Client: The target is the 3'-5' ssDNA/RNA exonuclease TatD-like from Diadema setosum.

Target sequence: MRGRILILHLRGVEDQTGVHVISRRLIQRSCPGDQRIHLHSFSGDSLQVRARTARFPHCYFGVSALVRSLPDPQRTAVREIPLDRLLLEIDAPHLAPHPGMRYNMPCFLGDVGRLVADIRGLPLAWLMAVTTANAQRLYGY

Starting minibinder: QPFDFEEIKAEFDRAVAEFRERNKNEEGEMRGNLYIFLDEDGNITLILEFAVDPNAPVVLIVRGLTEEEAEAVLKEFARQMREQ

The two are predicted to dock like this:
Amino acid sequence: MRGRILILHLRGVEDQTGVHVISRRLIQRSCPGDQRIHLHSFSGDSLQVRARTARFPHCYFGVSALVRSLPDPQRTAVREIPLDRLLLEIDAPHLAPHPGMRYNMPCFLGDVGRLVADIRGLPLAWLMAVTTANAQRLYGY
Amino acid sequence: QPFDFEEIKAEFDRAVAEFRERNKNEEGEMRGNLYIFLDEDGNITLILEFAVDPNAPVVLIVRGLTEEEAEAVLKEFARQMREQ
């Protein structure tokens, strides 16, 4: 069922760890293990990466330019995202989808790609190809 | 303001009916955006946005939830989404 993708946006006022812990419990108790999930502009730690992938094999982690301002534990988590579940995003977290989002503007995506490639120690072209394939697999295009 | 699951379920039923009406002529996959906000007091707000056309979403907002209340709302949402 490729039509049921849950795009998850997590925001804590002061406690980003808390919102990740609580949301993981809620989703685990409310959704079957085959639920397709896109964590938008992921800001969790390595524990969240491991726990979410173990429970939801179809959970994908979107990394945006927000990674530039994340604390070290969350930046380290970006290195641990399974390569076949990593997505690149051009936007920071929003309360609602913005109609002007430009996912298909290469210069913005390439900038995020360079950030993530540096963090993971990977060639940029490899990272772009892998994350494009991941997005195509999740969204079925 | 007090948590009333039956009232929330009725609002959900109306939102789903609105979603079907707005999207009855649209071919495409339904996409859901779920926002989970946690405030300083530990209260949870859930925002559910769902659409085929991203410029015409149906939005359901449920505020001031405990974790147990949020779980009940999300389980109903998941049940409804399976039936669509």
């Amino acid at each position: 069922m490729r039509g049921r993708i849950l795009i998850l946006h997590l925001r804590g006022v002061e406690d980003q760890t808390g919102v990740h812990v609580i949301s993981r419990r809620l989703i685990q108790r409310s959704c079957p293990g085959d639920q397709r999930i896109h964590l938008h502009s992921f800001s969790g730690d390595s524990l969240q990466v491991r726990a979410r992938t173990a429970r939801f094999p179809h959970c994908y982690f979107g990394v945006s330019a927000l990674v530039r301002s994340l604390p070290d534990p969350q930046r380290t988590a970006v290195r641990e995202i399974p390569l076949d579940r990593l997505l690149l995003e051009i936007d920071a977290p929003h309360l609602a989808p913005h109609p002007g989002m430009r996912y298909n503007m290469p210069c913005f995506l390439g900038d995020v790609g360079r950030l993530v490639a540096d963090i993971r120690g990977l060639p940029l072209a490899w990272l772009m190809a892998v994350t494009t394939a991941n997005a195509q697999r999740l969204y079925g295009y | 303001q007090p948590f009333d699951f039956e009232e929330i379920k009725a609002e959900f039923d109306r939102a789903v009916a609105e979603f079907r009406e707005r999207n009855k002529n649209e071919e495409g996959e339904m996409r859901g955006n779920l926002y989970i906000f946690l405030d300083e007091d530990g209260n949870i707000t859930l925002i559910l946005e769902f659409a085929v056309d991203p410029n015409a979403p149906v939005v359901l907002i449920v505020r001031g939830l405990t974790e147990e209340e949020a779980e009940a709302v999300l389980k109903e949402f998941a049940r409804q989404m399976r039936e669509q």

Consultant: Every structure and binding outcome here is a computational prediction, not a measurement.

Client: In the first round, how does editing binder lysine 75 to valine stack up against the starting design?

Consultant: Roughly level in predicted binding, so the start remains the incumbent. Either side chain rests against target Ser30 from the binder's second helix, suggesting that the charge is dispensable.

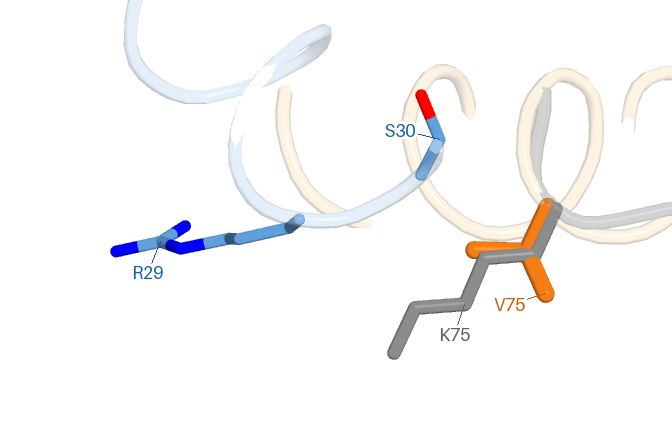
Lysine 75 to valine, with the old side chain gray, the new one orange, and target Arg29 and Ser30 blue. Throughout, dashed lines are the polar contacts of just the one model drawn; a bond that most other predictions lack is treated as absent in the text.

Client: Might glycine 32 to alanine bind more poorly?

Consultant: No, it is predicted to bind better and becomes the incumbent. This first-strand position keeps its backbone hydrogen bonds with target Ile5 and Ile7. No new contact explains the gain, though alanine may suit a strand better than flexible glycine.

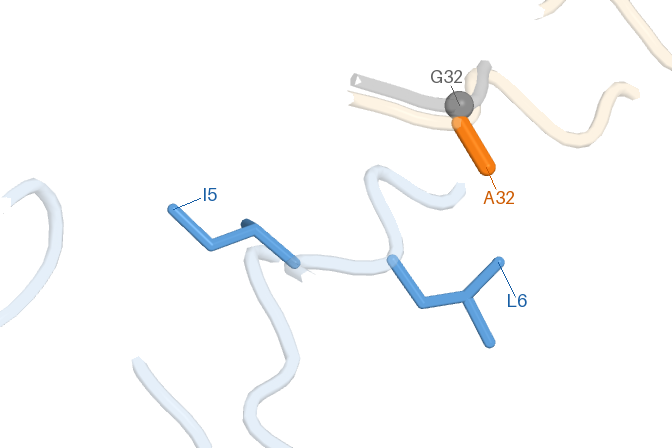
Glycine 32 to alanine, beside target Ile5 and Leu6.

Client: Imagine changing only glutamate 29 to proline. How would affinity compare?

Consultant: Predicted affinity is comparable, so the edit is dropped. Glutamate in this loop only grazes the target. Proline settles against target Gly3, and binder Met30 gains a backbone hydrogen bond with target Ile5, without evident benefit.

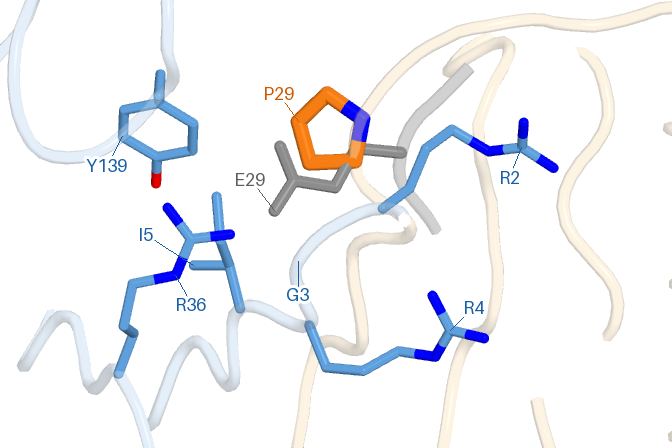
Glutamate 29 to proline, near target Arg2, Gly3 and Ile5.

Client: Does glutamate 40 to tyrosine lose or gain affinity?

Consultant: Neither, as modelled, so the incumbent stays. This loop edit removes a like charge near target Glu14 and sets a ring against target Val13. Binder Leu38 loses its backbone bond to that valine, perhaps cancelling any benefit.

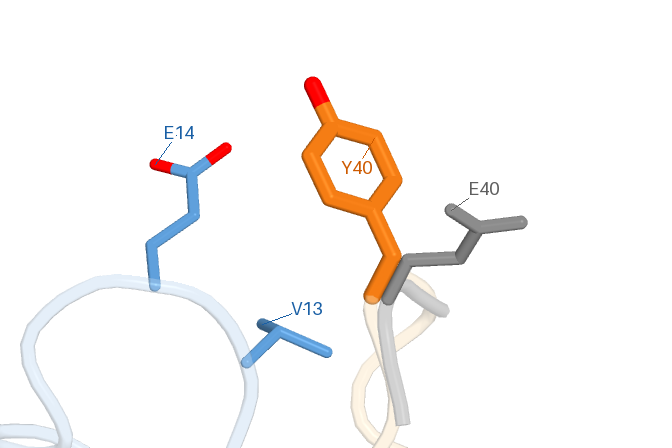
Glutamate 40 to tyrosine, beside target Val13 and Glu14.

Client: How does tyrosine 35 to asparagine, with isoleucine 36 to leucine, compare with the incumbent?

Consultant: It falls behind in predicted binding and is discarded. On the strand, Asn35 hydrogen-bonds to target His9 but gives up tyrosine's packing against target His9 and Leu95. Binder Leu36 retains the backbone bonds yet loses target Leu10, and binder Asn33 loses its bond to target His9. Looser packing may be responsible, but neither edit can be singled out.

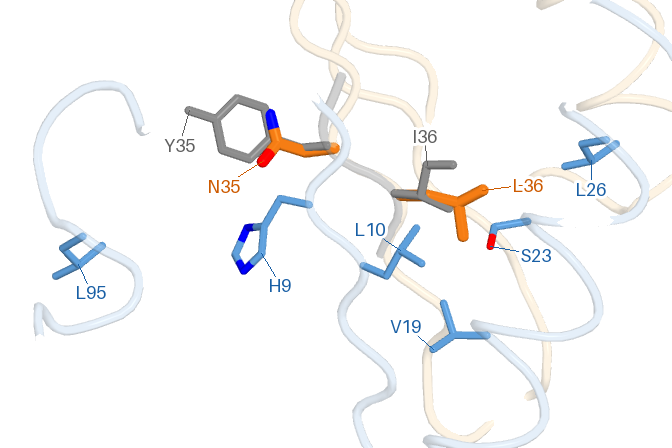
Tyrosine 35 to asparagine and isoleucine 36 to leucine, near target His9, Leu10, Ser23 and Leu95.

Client: Might alanine 32 to proline, with tyrosine 35 to leucine, weaken binding?

Consultant: Yes, poorer binding is expected, and neither is kept. Pro32 touches target Arg4 but, having no amide hydrogen, loses the backbone bond with target Ile5. Binder Leu35 holds target His9 but not Leu95. Broken strand pairing is a plausible cause, though the edits are not separated.

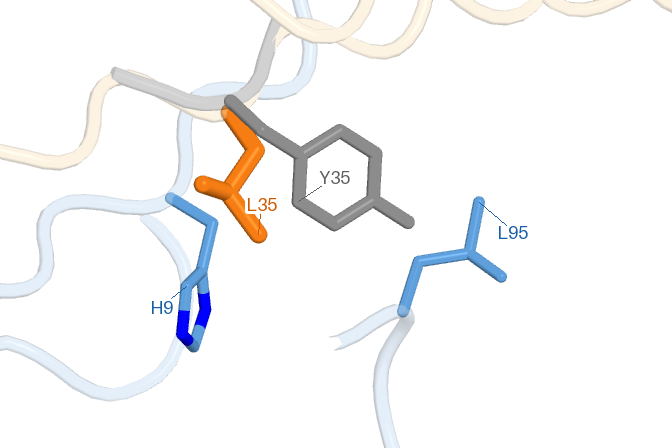
Tyrosine 35 to leucine, beside target His9 and Leu95.

Client: Suppose we change arginine 31 to isoleucine and alanine 32 to methionine. Where does affinity land?

Consultant: Higher, by prediction, making this the incumbent. Where arginine meets target Tyr139, isoleucine also reaches Ile5 and Ile7. Methionine preserves the backbone bonds and adds packing against target Arg4 and Leu6, while binder Met30 pairs with target Ile5. Together the edits probably bury more nonpolar surface along the paired strands.

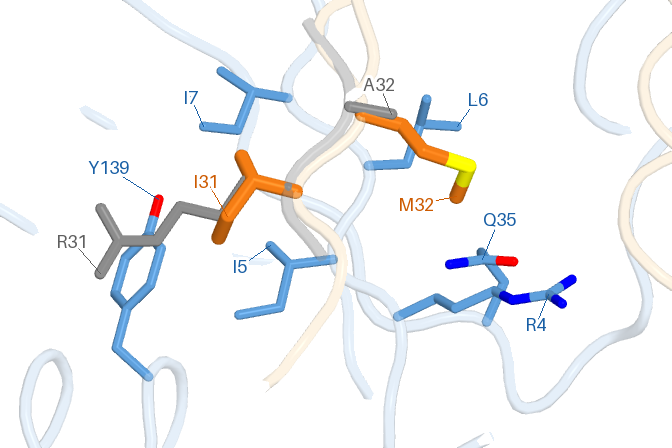
Arginine 31 to isoleucine and alanine 32 to methionine, among target Arg4, Ile5, Leu6, Ile7 and Tyr139.

Client: Is affinity lost or gained with isoleucine 36 to valine plus alanine 70 to tryptophan?

Consultant: A large loss is predicted, so both are rejected. Valine keeps the backbone bonds and trades target Ser23 for Val19. On the second helix, tryptophan touches target Ile22 as well as Leu26. These contacts don't explain the drop; the bulky ring may crowd a tight spot, but either edit could contribute.

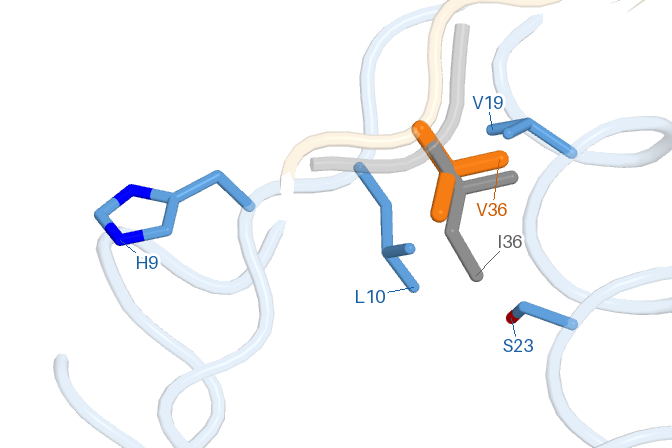
Isoleucine 36 to valine, near target Leu10, Val19 and Ser23.

Client: How does alanine 78 to isoleucine measure up?

Consultant: About even in computed binding, and it is not adopted. Alanine on the second helix just brushes target Ser30, whereas isoleucine reaches target Cys31. Binder Met30 loses its bond with target Ile5, possibly offsetting the added packing.

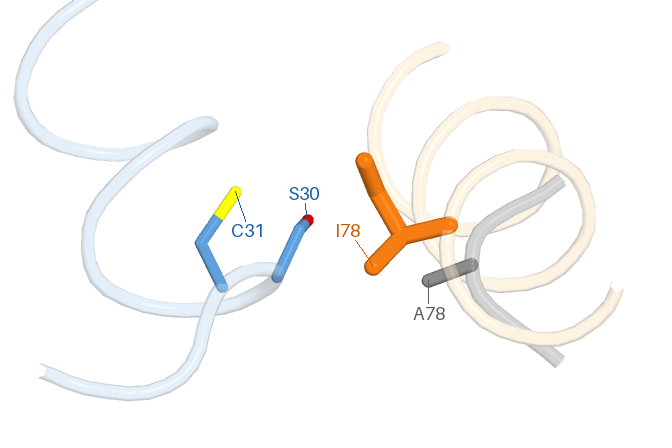
Alanine 78 to isoleucine, beside target Ser30 and Cys31.

Client: Should we expect poorer binding from glutamate 71 to tyrosine?

Consultant: No, similar binding is predicted, and the incumbent stands. This helix position still leans on target Arg29 but loses its salt bridge. Binder Glu68 forms one instead, which may compensate.

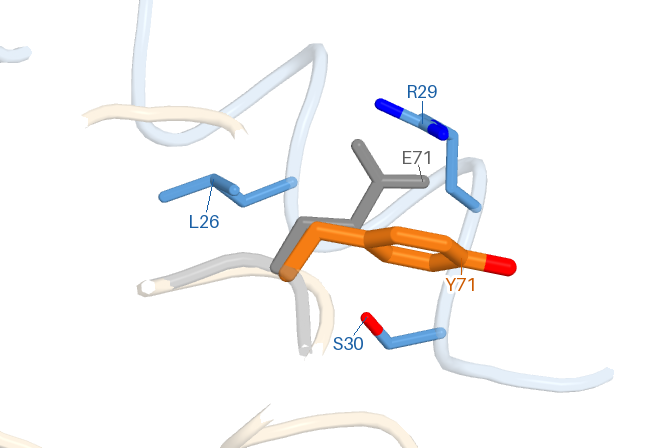
Glutamate 71 to tyrosine, near target Leu26, Arg29 and Ser30.

Client: Picture glutamate 29 to proline again, on the present incumbent. How would affinity compare?

Consultant: Predicted affinity is higher, and the edit is kept. The position gives up a salt bridge with target Arg36 but now contacts target Ile5 alongside Gly3. Target Arg2 gains hydrogen bonds to the backbones of binder Glu26 and Gly28, plus contact with binder Val52. Proline may organize the loop in a way that pays off once binder Ile31 and Met32 are present.

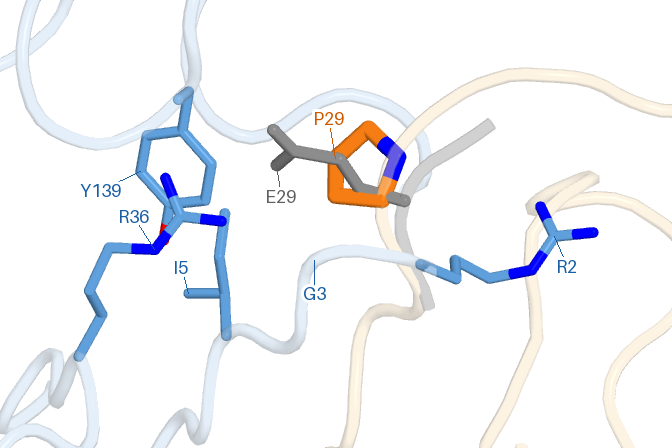
Glutamate 29 to proline, near target Arg2, Gly3, Ile5 and Arg36.

Client: Does tyrosine 35 to arginine gain or lose affinity?

Consultant: Neither is predicted, so tyrosine stays. Arginine likewise lies against target His9, and its added hydrogen bond there brings no apparent advantage.

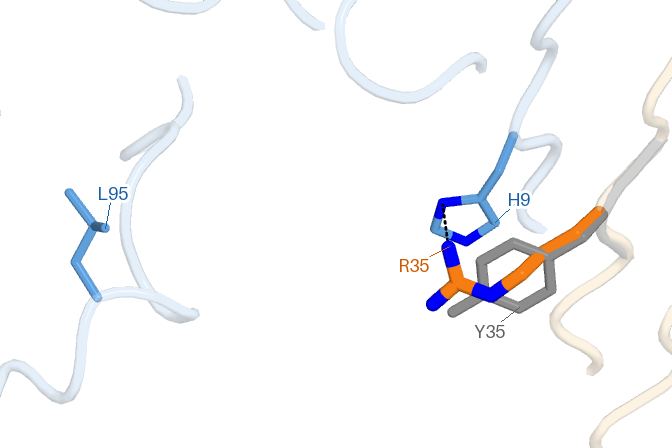
Tyrosine 35 to arginine, beside target His9 and Leu95.

Client: How does glycine 28 to tyrosine, with glutamine 84 to phenylalanine, fare?

Consultant: It trails the incumbent in predicted binding and is set aside. Binder positions 26, 28 and 52 all lose hold of target Arg2, and binder Pro29 leaves target Ile5. The terminal residue hardly meets the target either way. The loop may need glycine's flexibility, though this round doesn't isolate that.

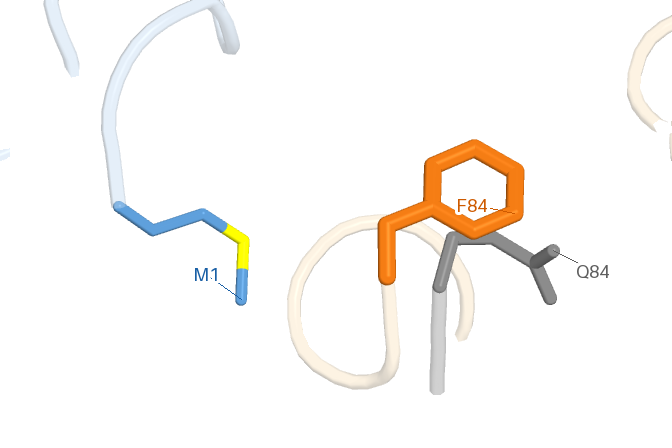
Glutamine 84 to phenylalanine, near target Met1.

Client: Might glutamate 26 to glycine bind less well?

Consultant: No, binding is expected to be similar, and the incumbent remains. This loop position loses its backbone bond to target Arg2, suggesting that this bond alone matters little.

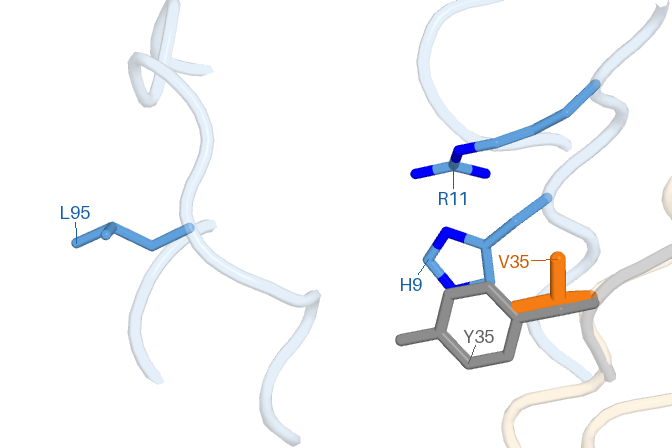
Tyrosine 35 to valine, near target His9, Arg11 and Leu95.

Client: That question runs ahead of the order, since tyrosine 35 to valine comes before the glycine edit. Might the valine bind less well?

Consultant: No, similar binding is predicted, so it is not kept. Valine touches target His9 and Arg11, and binder Phe37 gains contact with target Val13. An aromatic ring seems optional at this strand position.

Client: And imagining only glutamate 26 to glycine, in its proper turn, how does affinity compare?

Consultant: Comparable, as predicted, with glycine only skimming target Arg2. Glutamate stays.

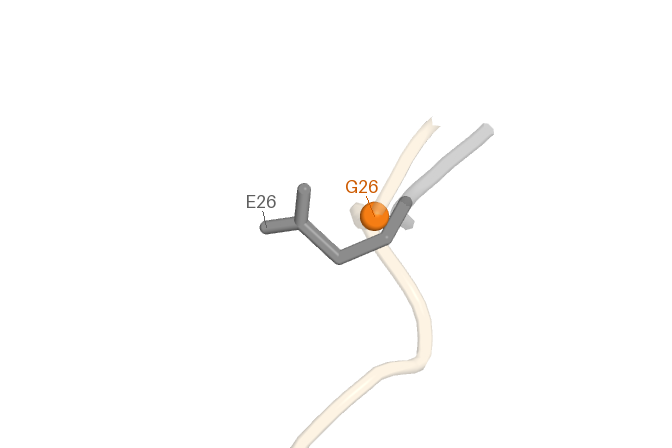
Glutamate 26 to glycine, with no target residue close enough to draw.

Client: Does asparagine 23 to aspartate lose or gain affinity?

Consultant: It loses predicted affinity and is dropped. Asparagine on the first helix scarcely reaches target Arg2, while aspartate forms a salt bridge with it. However, binder Glu26 loses its bond to that arginine, and binder Ile31 and Met32 lose packing with target Ile5 and Leu6, respectively. The bridge may pull the target's end out of a better arrangement.

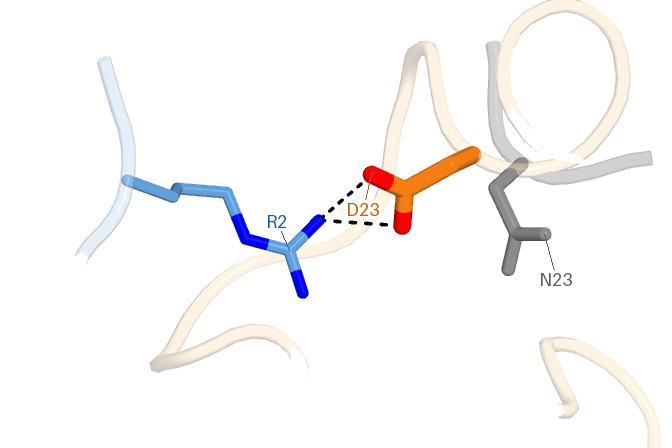
Asparagine 23 to aspartate, beside target Arg2.

Client: How does glutamate 27 to aspartate stack up?

Consultant: Roughly level in modelled binding, so it is not carried forward. Both acidic loop residues make only glancing contact with target Arg2.

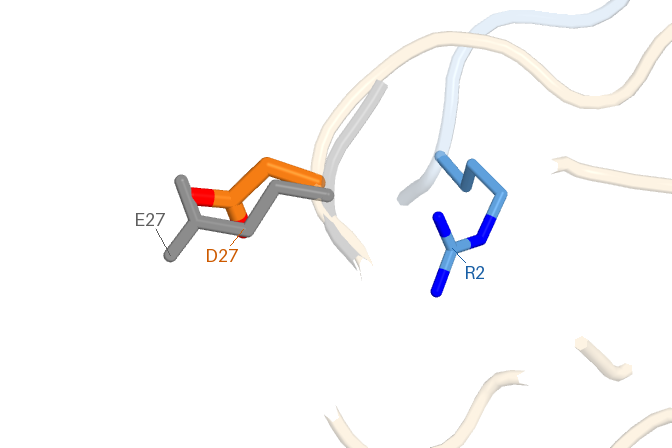
Glutamate 27 to aspartate, near target Arg2.

Client: Which design is best overall, and what does this target want?

Consultant: The incumbent carrying Pro29, Ile31 and Met32, predicted to bind far better than the start: QPFDFEEIKAEFDRAVAEFRERNKNEEGPMIMNLYIFLDEDGNITLILEFAVDPNAPVVLIVRGLTEEEAEAVLKEFARQMREQ

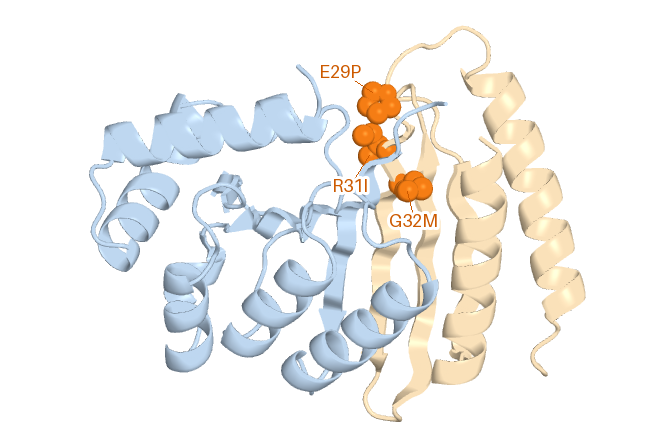
The final complex, with the target pale blue, the binder pale orange and side chains that differ from the start as orange spheres.

Consultant: The predictions favor a binder strand, positions 30 to 38, paired with the target's backbone from Gly3 to Val13. They favor nonpolar side chains at binder positions 31, 32, 34, 36 and 38, preceded by a Gly28 and Pro29 loop that engages target Arg2. Binder position 35 tolerates tyrosine, arginine or valine. On the second helix, small Ala70 and nonpolar Leu74 cover target Leu26, while acidic side chains face target Arg25 and Arg29.

They disfavor aspartate at binder position 23. Paired edits also caution, less certainly, against proline within the strand, replacing Ile36, and bulky rings at 28 or 70.